# Substitutions in a minibinder against BetI

The starting design was an 81-residue helical minibinder modelled against BetI, an HTH-type transcriptional regulator from Vibrio. All structures and effects described here were predicted computationally, not measured, and real binding may differ.

Target sequence: MPKVGMPNIRKPQLVQATMTVIDRVGLHSASISLISREAGVSSGIINHYFGGKHELLQETMREILRQLSSTVTAKLNDLPKTAHVQRINAIIDGNFVGYQARRKVANTWLAFWCYSAHDTELKRLQKVNEKRLISHLKIELKAMFEPEQADIIVMGIASLIDGLWLRGTLSPEGIDVGKARLIINDYLDKQLTFYSQKQTYES

Starting design: MSDEELARRIEEIAKEVRKELGKGAPMRKVMKETLRRRVEEGLTSEEDAKKIAKALSRFVDGMTFEDLVELLQRLTIRLRR

Predicted complex (target, then binder):
């Protein structure tokens, strides 16, 4: 009887095992041996098909980003193109609710950010994720503000999303999506009123 | 009046205005009439109503009604301070 191998294992199972091990023992202590045991396959099969621990983290991160993109896109597809406030809230929710809020996923994000400084593919994946977020926000904010103002506000909101996610992940209470929405929308509303008054004053 | 009561009254006025003007009415017209009634009821100052109208002016014509109500509520409560 053949042993369990790559033809009999699916990438989702291996990704889940990787996240489970990182959550249990931390990134430094996560090993191919622990991950293979968690997944129910030999270490040799992981090394043969994926290369090693770094390549497995890369594949795990690709799946996390795919899930993020899929969630946000699905929420946006349910909304009219002109519903800019609702669409901004959908982008916020996709980053804070469900899959991305799970502890295993959050701990894998922390590992990803830690390693991305020294791994070309993880660096590339971070750039892809940043560009996706900025692109989604730009569509909405360029409808609401002058182009130069919109560019600044996009970066502000993207930074708040990342910062609030990080602070929530590190907090014993976890991520509070309602409060994150309030904080980000408070920033947006202040920008809406500020830029209209600034133009009047300068006239 | 509490922020919750104010938000509820704003939504009520906006719905009344939309019903009276018809669902095909331009969203700019719905916004302006809702703001006018809110000033008449003492729910917002004329100065704040002008600030809100100006803040939304760039994109109000394309807004959904739901977004208009939400922004009217949020901006009114914020400017009340």

The binder met the target with helix 3, helix 4 and the loop between them. Its Ala55 and Phe59 covered a hydrophobic patch formed by target Met144 and Leu192, and its Arg58 paired with target Glu146. On helix 4, Asp67 hydrogen-bonded to the target backbone at His84, Val85 and Gln86, while Arg74 and Arg78 formed salt bridges with target Asp189 and Asp186, respectively.

Each variant was compared with the parent sequence, meaning the best design up to that point.

## Ala7Asp/Phe59Met

Ala7Asp/Phe59Met ranked worse. Ala7, on helix 1, had no stable target contact, whereas the loop residue Phe59 had rested against target Met144 and Leu192. The variant could not be placed reliably. A flexible methionine may fill that patch less well than an aromatic ring, although Ala7Asp could also have contributed.

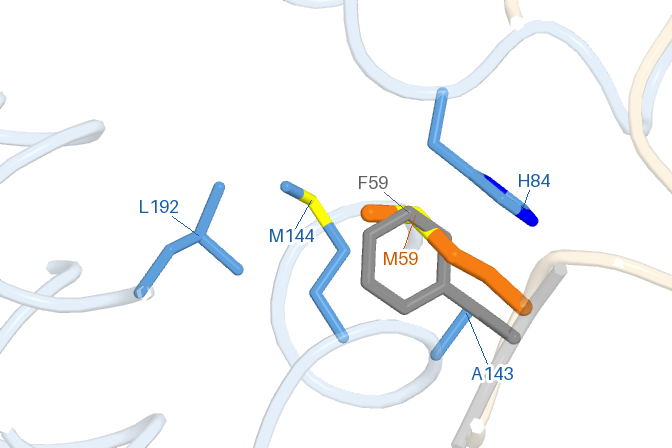
Phe59Met, with the old side chain in gray, the new one in orange, and target His84, Ala143, Met144 and Leu192 in blue. Each close-up shows one of several predicted models, with close polar atoms joined by dashes; the discussion ignores those that don't recur across predictions.

## Thr64Glu

Thr64Glu was predicted to be strongly deleterious. The loop threonine had lain against target Pro80 and Ala83, and with glutamate the binding mode became uncertain. A long, charged side chain probably suited this small nonpolar surface poorly.

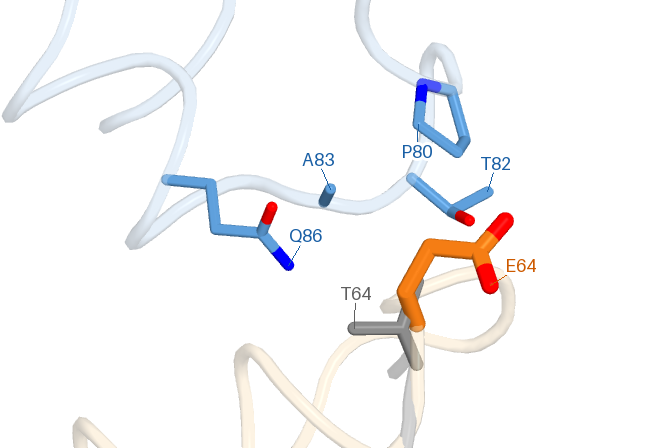
Thr64Glu overlaid on the parent pose, with target Pro80, Thr82, Ala83 and Gln86.

## Arg74His

Arg74His brought a large predicted loss. From helix 4, arginine had hydrogen-bonded to target Asn185 and paired with Asp189. Histidine, being shorter and mostly uncharged, probably could not do the same, and no dependable complex emerged.

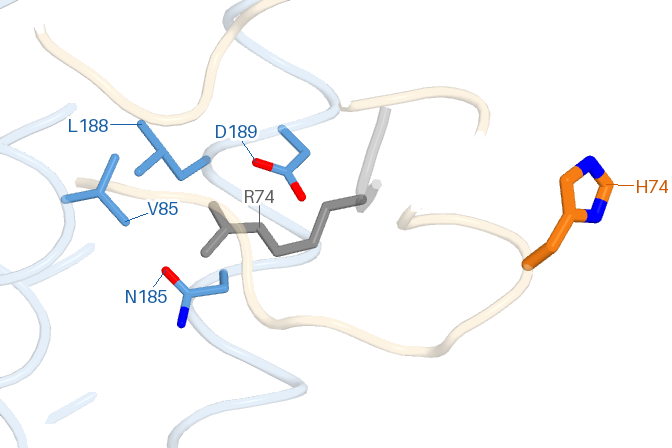
Arg74His overlaid on the parent pose, with target Asn185 and Asp189.

## Arg78Asn

Arg78Asn ranked better and was carried forward. This helix 4 arginine had formed a salt bridge with target Asp186 but also sat near the positive target Lys190. Asparagine instead hydrogen-bonded to target Asp189, and binder Ala55 gained contact with target Thr193. Relief of charge repulsion may have outweighed the lost salt bridge.

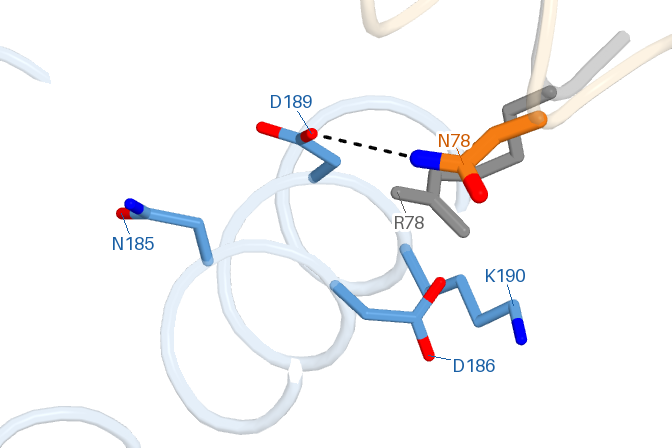
Arg78Asn with target Asp186, Asp189 and Lys190.

## Asp67Met

The predicted effect of Asp67Met was strongly negative. In the parent sequence, Asp67 touched target Ala83 and Val85 and hydrogen-bonded to Gln86. Methionine lacks the carboxylate that accepts such bonds, which may explain why the variant had no well-defined placement.

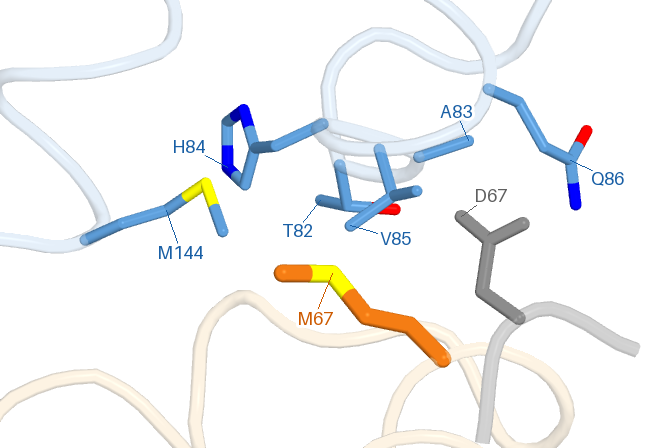
Asp67Met with target Ala83, His84, Val85 and Gln86.

## Lys54Trp/Asn78Met

Lys54Trp/Asn78Met ranked far worse. Lys54, on helix 3, had hydrogen-bonded to target Thr200, and binder Asn78 to target Asp189. With hydrophobic side chains at both polar sites, the complex was no longer modelled reliably. Either substitution could have been responsible.

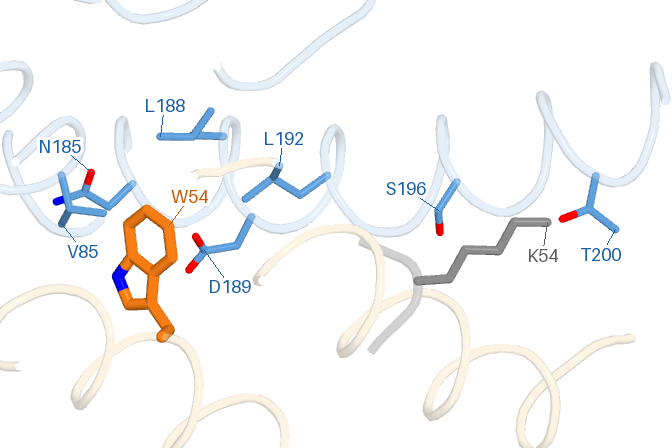
Lys54Trp overlaid on the parent pose, with target Leu192, Ser196 and Thr200 among the residues drawn.

## Arg74Ser

Arg74Ser was predicted to be highly deleterious. Arginine had stretched along target Asn185 to form its salt bridge with Asp189, and without it the binder's position was uncertain. Like histidine, serine apparently lacked the necessary reach and charge.

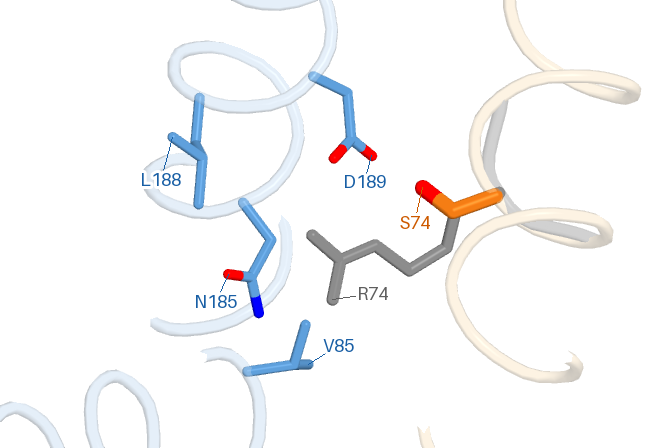
Arg74Ser overlaid on the parent pose, with target Asn185 and Asp189.

## Thr64Leu/Asn78Lys

Thr64Leu/Asn78Lys gave a predicted loss. Leucine touched target Pro80 where threonine had touched Ala83, and lysine replaced asparagine's hydrogen bond with salt bridges to target Asp186 and Asp189. Elsewhere, binder Ala55 lost target Thr193, and binder Asp67 lost target Val85. The new salt bridges seemingly did not repay the disturbed packing, though neither substitution was tested alone.

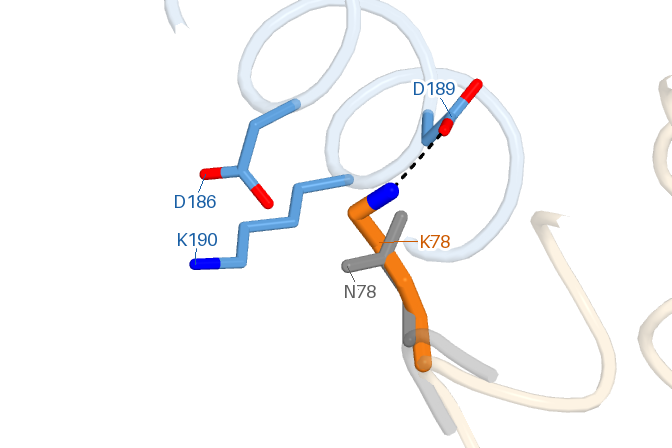
Asn78Lys with target Asp186, Asp189 and Lys190.

## Arg38Ala/Val39Ile

Arg38Ala/Val39Ile was predicted to be beneficial, and both substitutions joined the parent sequence. Neither helix 2 position contacted the target consistently before or after, so the contacts did not explain the gain. An effect on the binder's own fold was possible.

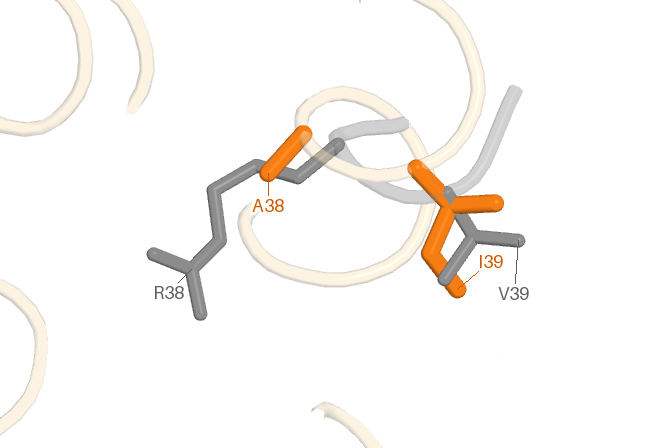
Arg38Ala/Val39Ile, with no target residue near enough to draw.

## Gly62Ser

Gly62Ser produced a predicted gain and was kept. The loop glycine had made a backbone hydrogen bond to target Thr82, which serine only grazed. Binder Leu71 gained contact with target Leu192 and binder Arg74 recovered its hydrogen bond to target Asn185, while binder Leu79 lost target Thr193. A less flexible loop may have seated helix 4 more favorably.

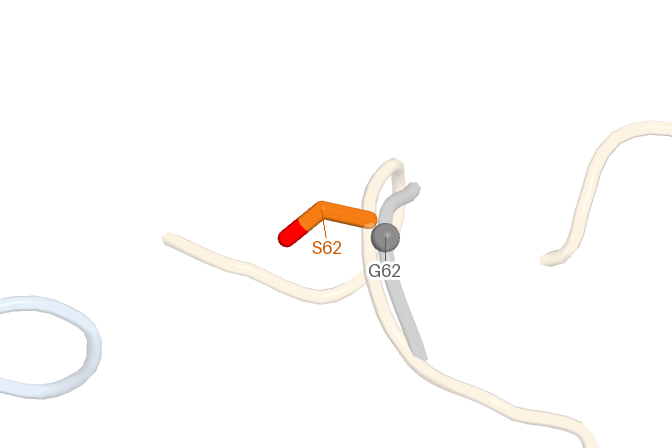
Gly62Ser, with no target residue close enough to be shown.

## Arg58Leu/Glu70His

Arg58Leu/Glu70His ranked much worse. In the loop, Arg58 had lain along target Met144, hydrogen-bonded to the Phe145 backbone and paired with Glu146. On helix 4, Glu70 had touched target Val85 and hydrogen-bonded to Gln86 and Asn89. The variant yielded no trustworthy pose, plausibly because one or both polar networks were disrupted.

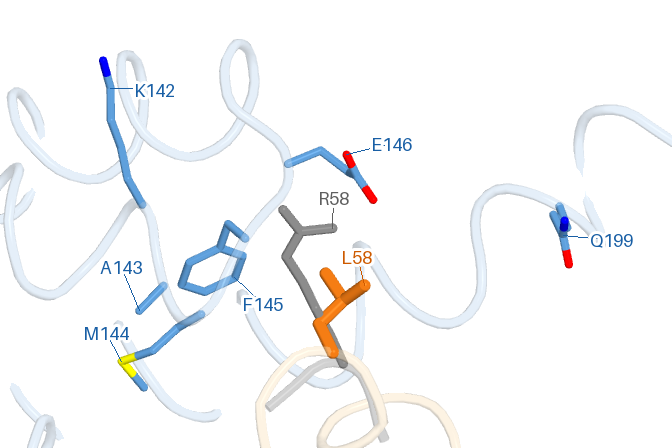
Arg58Leu with target Met144, Phe145 and Glu146.

## Asp67Leu/Arg74His

For Asp67Leu/Arg74His, the predicted effect was strongly negative. Leucine could not replace aspartate's hydrogen bonds to the target backbone from His84 to Gln86, and histidine removed the arginine that engaged target Asn185 and Asp189. The binding mode was left unresolved. Since Arg74His alone had already been costly, leucine's share was unclear.

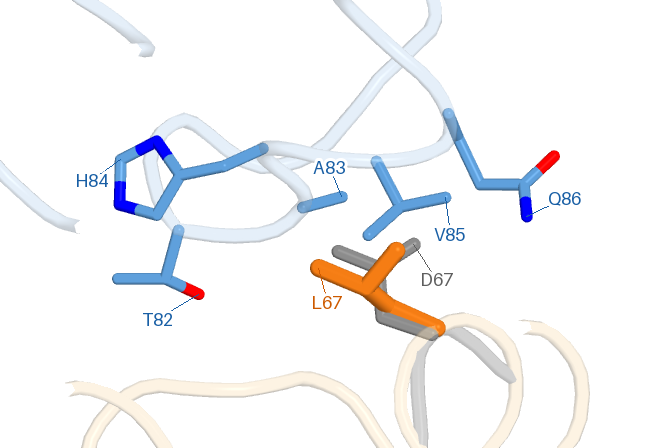
Asp67Leu overlaid on the parent pose, with target His84, Val85 and Gln86.

## Thr64Ser

Thr64Ser caused a large predicted loss. Serine gave up threonine's contact with target Ala83 and only brushed Gln86. Binder Asp67 lost its hydrogen bond to the target Gln86 backbone, binder Glu70 its bond to the same residue, and binder Leu71 its contact with target Leu192. New contacts from binder Asn78 and Leu79 to target Lys190 and Thr193, respectively, did not compensate. Threonine's compact, branched shape may have positioned its neighbors in a way that serine, glutamate and leucine could not.

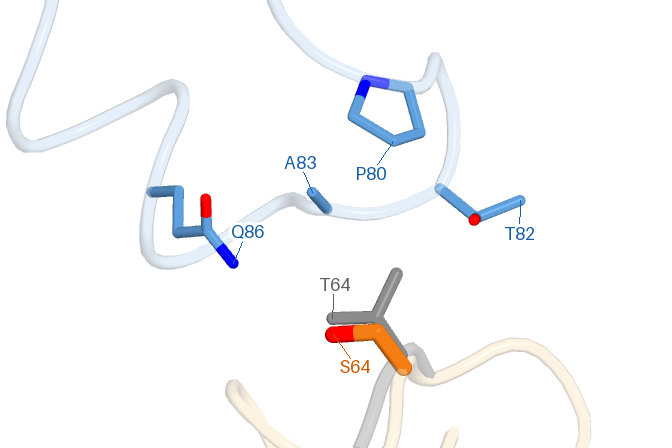
Thr64Ser with target Pro80, Thr82, Ala83 and Gln86.

## Arg74Tyr

Arg74Tyr ranked worse. The binder adopted a different pose, in which tyrosine lay against target Ser69, Arg132 and His136 and hydrogen-bonded to the last. Losing arginine's links to target Asn185 and Asp189 probably released the original arrangement.

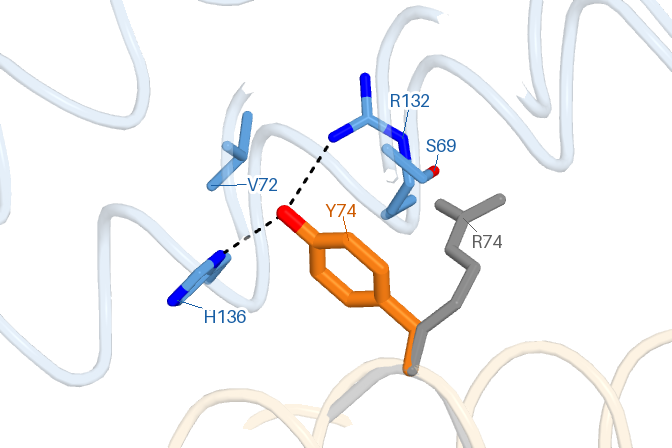
Arg74Tyr with the old binder laid onto the new pose, beside target Ser69, Val72, Arg132 and His136.

## Ala55Ser/Asn78Glu

Ala55Ser/Asn78Glu was predicted to be strongly deleterious. On helix 3, serine kept alanine's contact with target Leu192, lost Thr193, and hydrogen-bonded to Ser196 and the Leu192 backbone. Binder Asn78 had only skimmed target Asp186 and Asp189, whereas glutamate paired with target Lys190 but approached the negative Asp186. Charge repulsion, added polarity at a hydrophobic contact, or both may have outweighed the new bonds.

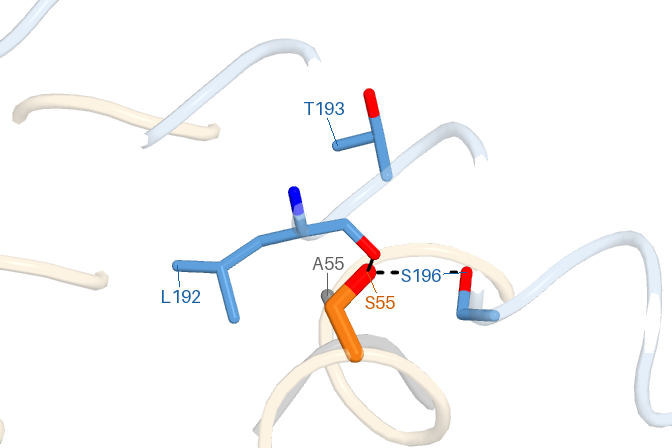
Ala55Ser with target Leu192, Thr193 and Ser196.

## The final design

The best design carried Arg38Ala/Val39Ile/Gly62Ser/Arg78Asn. It ranked far better than the start, and its interface was predicted with confidence.

Final sequence: MSDEELARRIEEIAKEVRKELGKGAPMRKVMKETLRRAIEEGLTSEEDAKKIAKALSRFVDSMTFEDLVELLQRLTINLRR

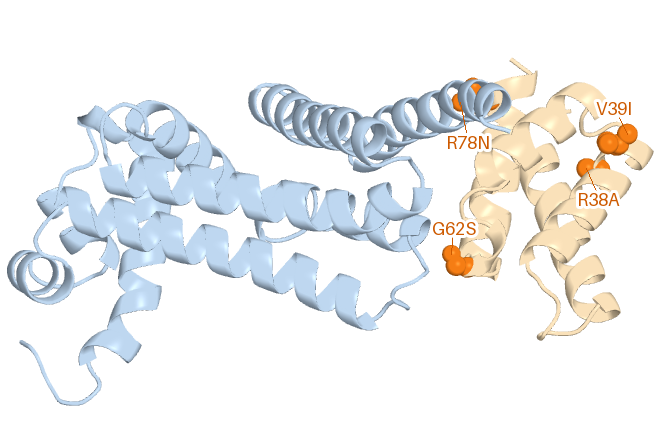
The final complex, with the target in pale blue, the binder in pale orange, and side chains that differ from the start as orange spheres.

## What this target wants from a binder

Single substitutions showed that the predictions favored three binder residues: a long, positive Arg74 facing target Asn185 and Asp189, a hydrogen-bond-accepting Asp67 facing target His84 to Gln86, and a small, branched Thr64 against target Ala83. Paired substitutions gave less direct support for binder Arg58 beside target Glu146, for polar side chains at binder positions 54 and 70, and for nonpolar binder Ala55 and Phe59 around target Leu192.

At binder position 78, where the target presented both charges, the predictions favored neutral, polar asparagine. They also preferred serine at binder position 62 and the binder's Ala38/Ile39 pair away from the interface. They argued against replacing polar anchors with hydrophobic side chains, reshaping Thr64 even by a methyl group, and adding a salt bridge that brings a like charge close.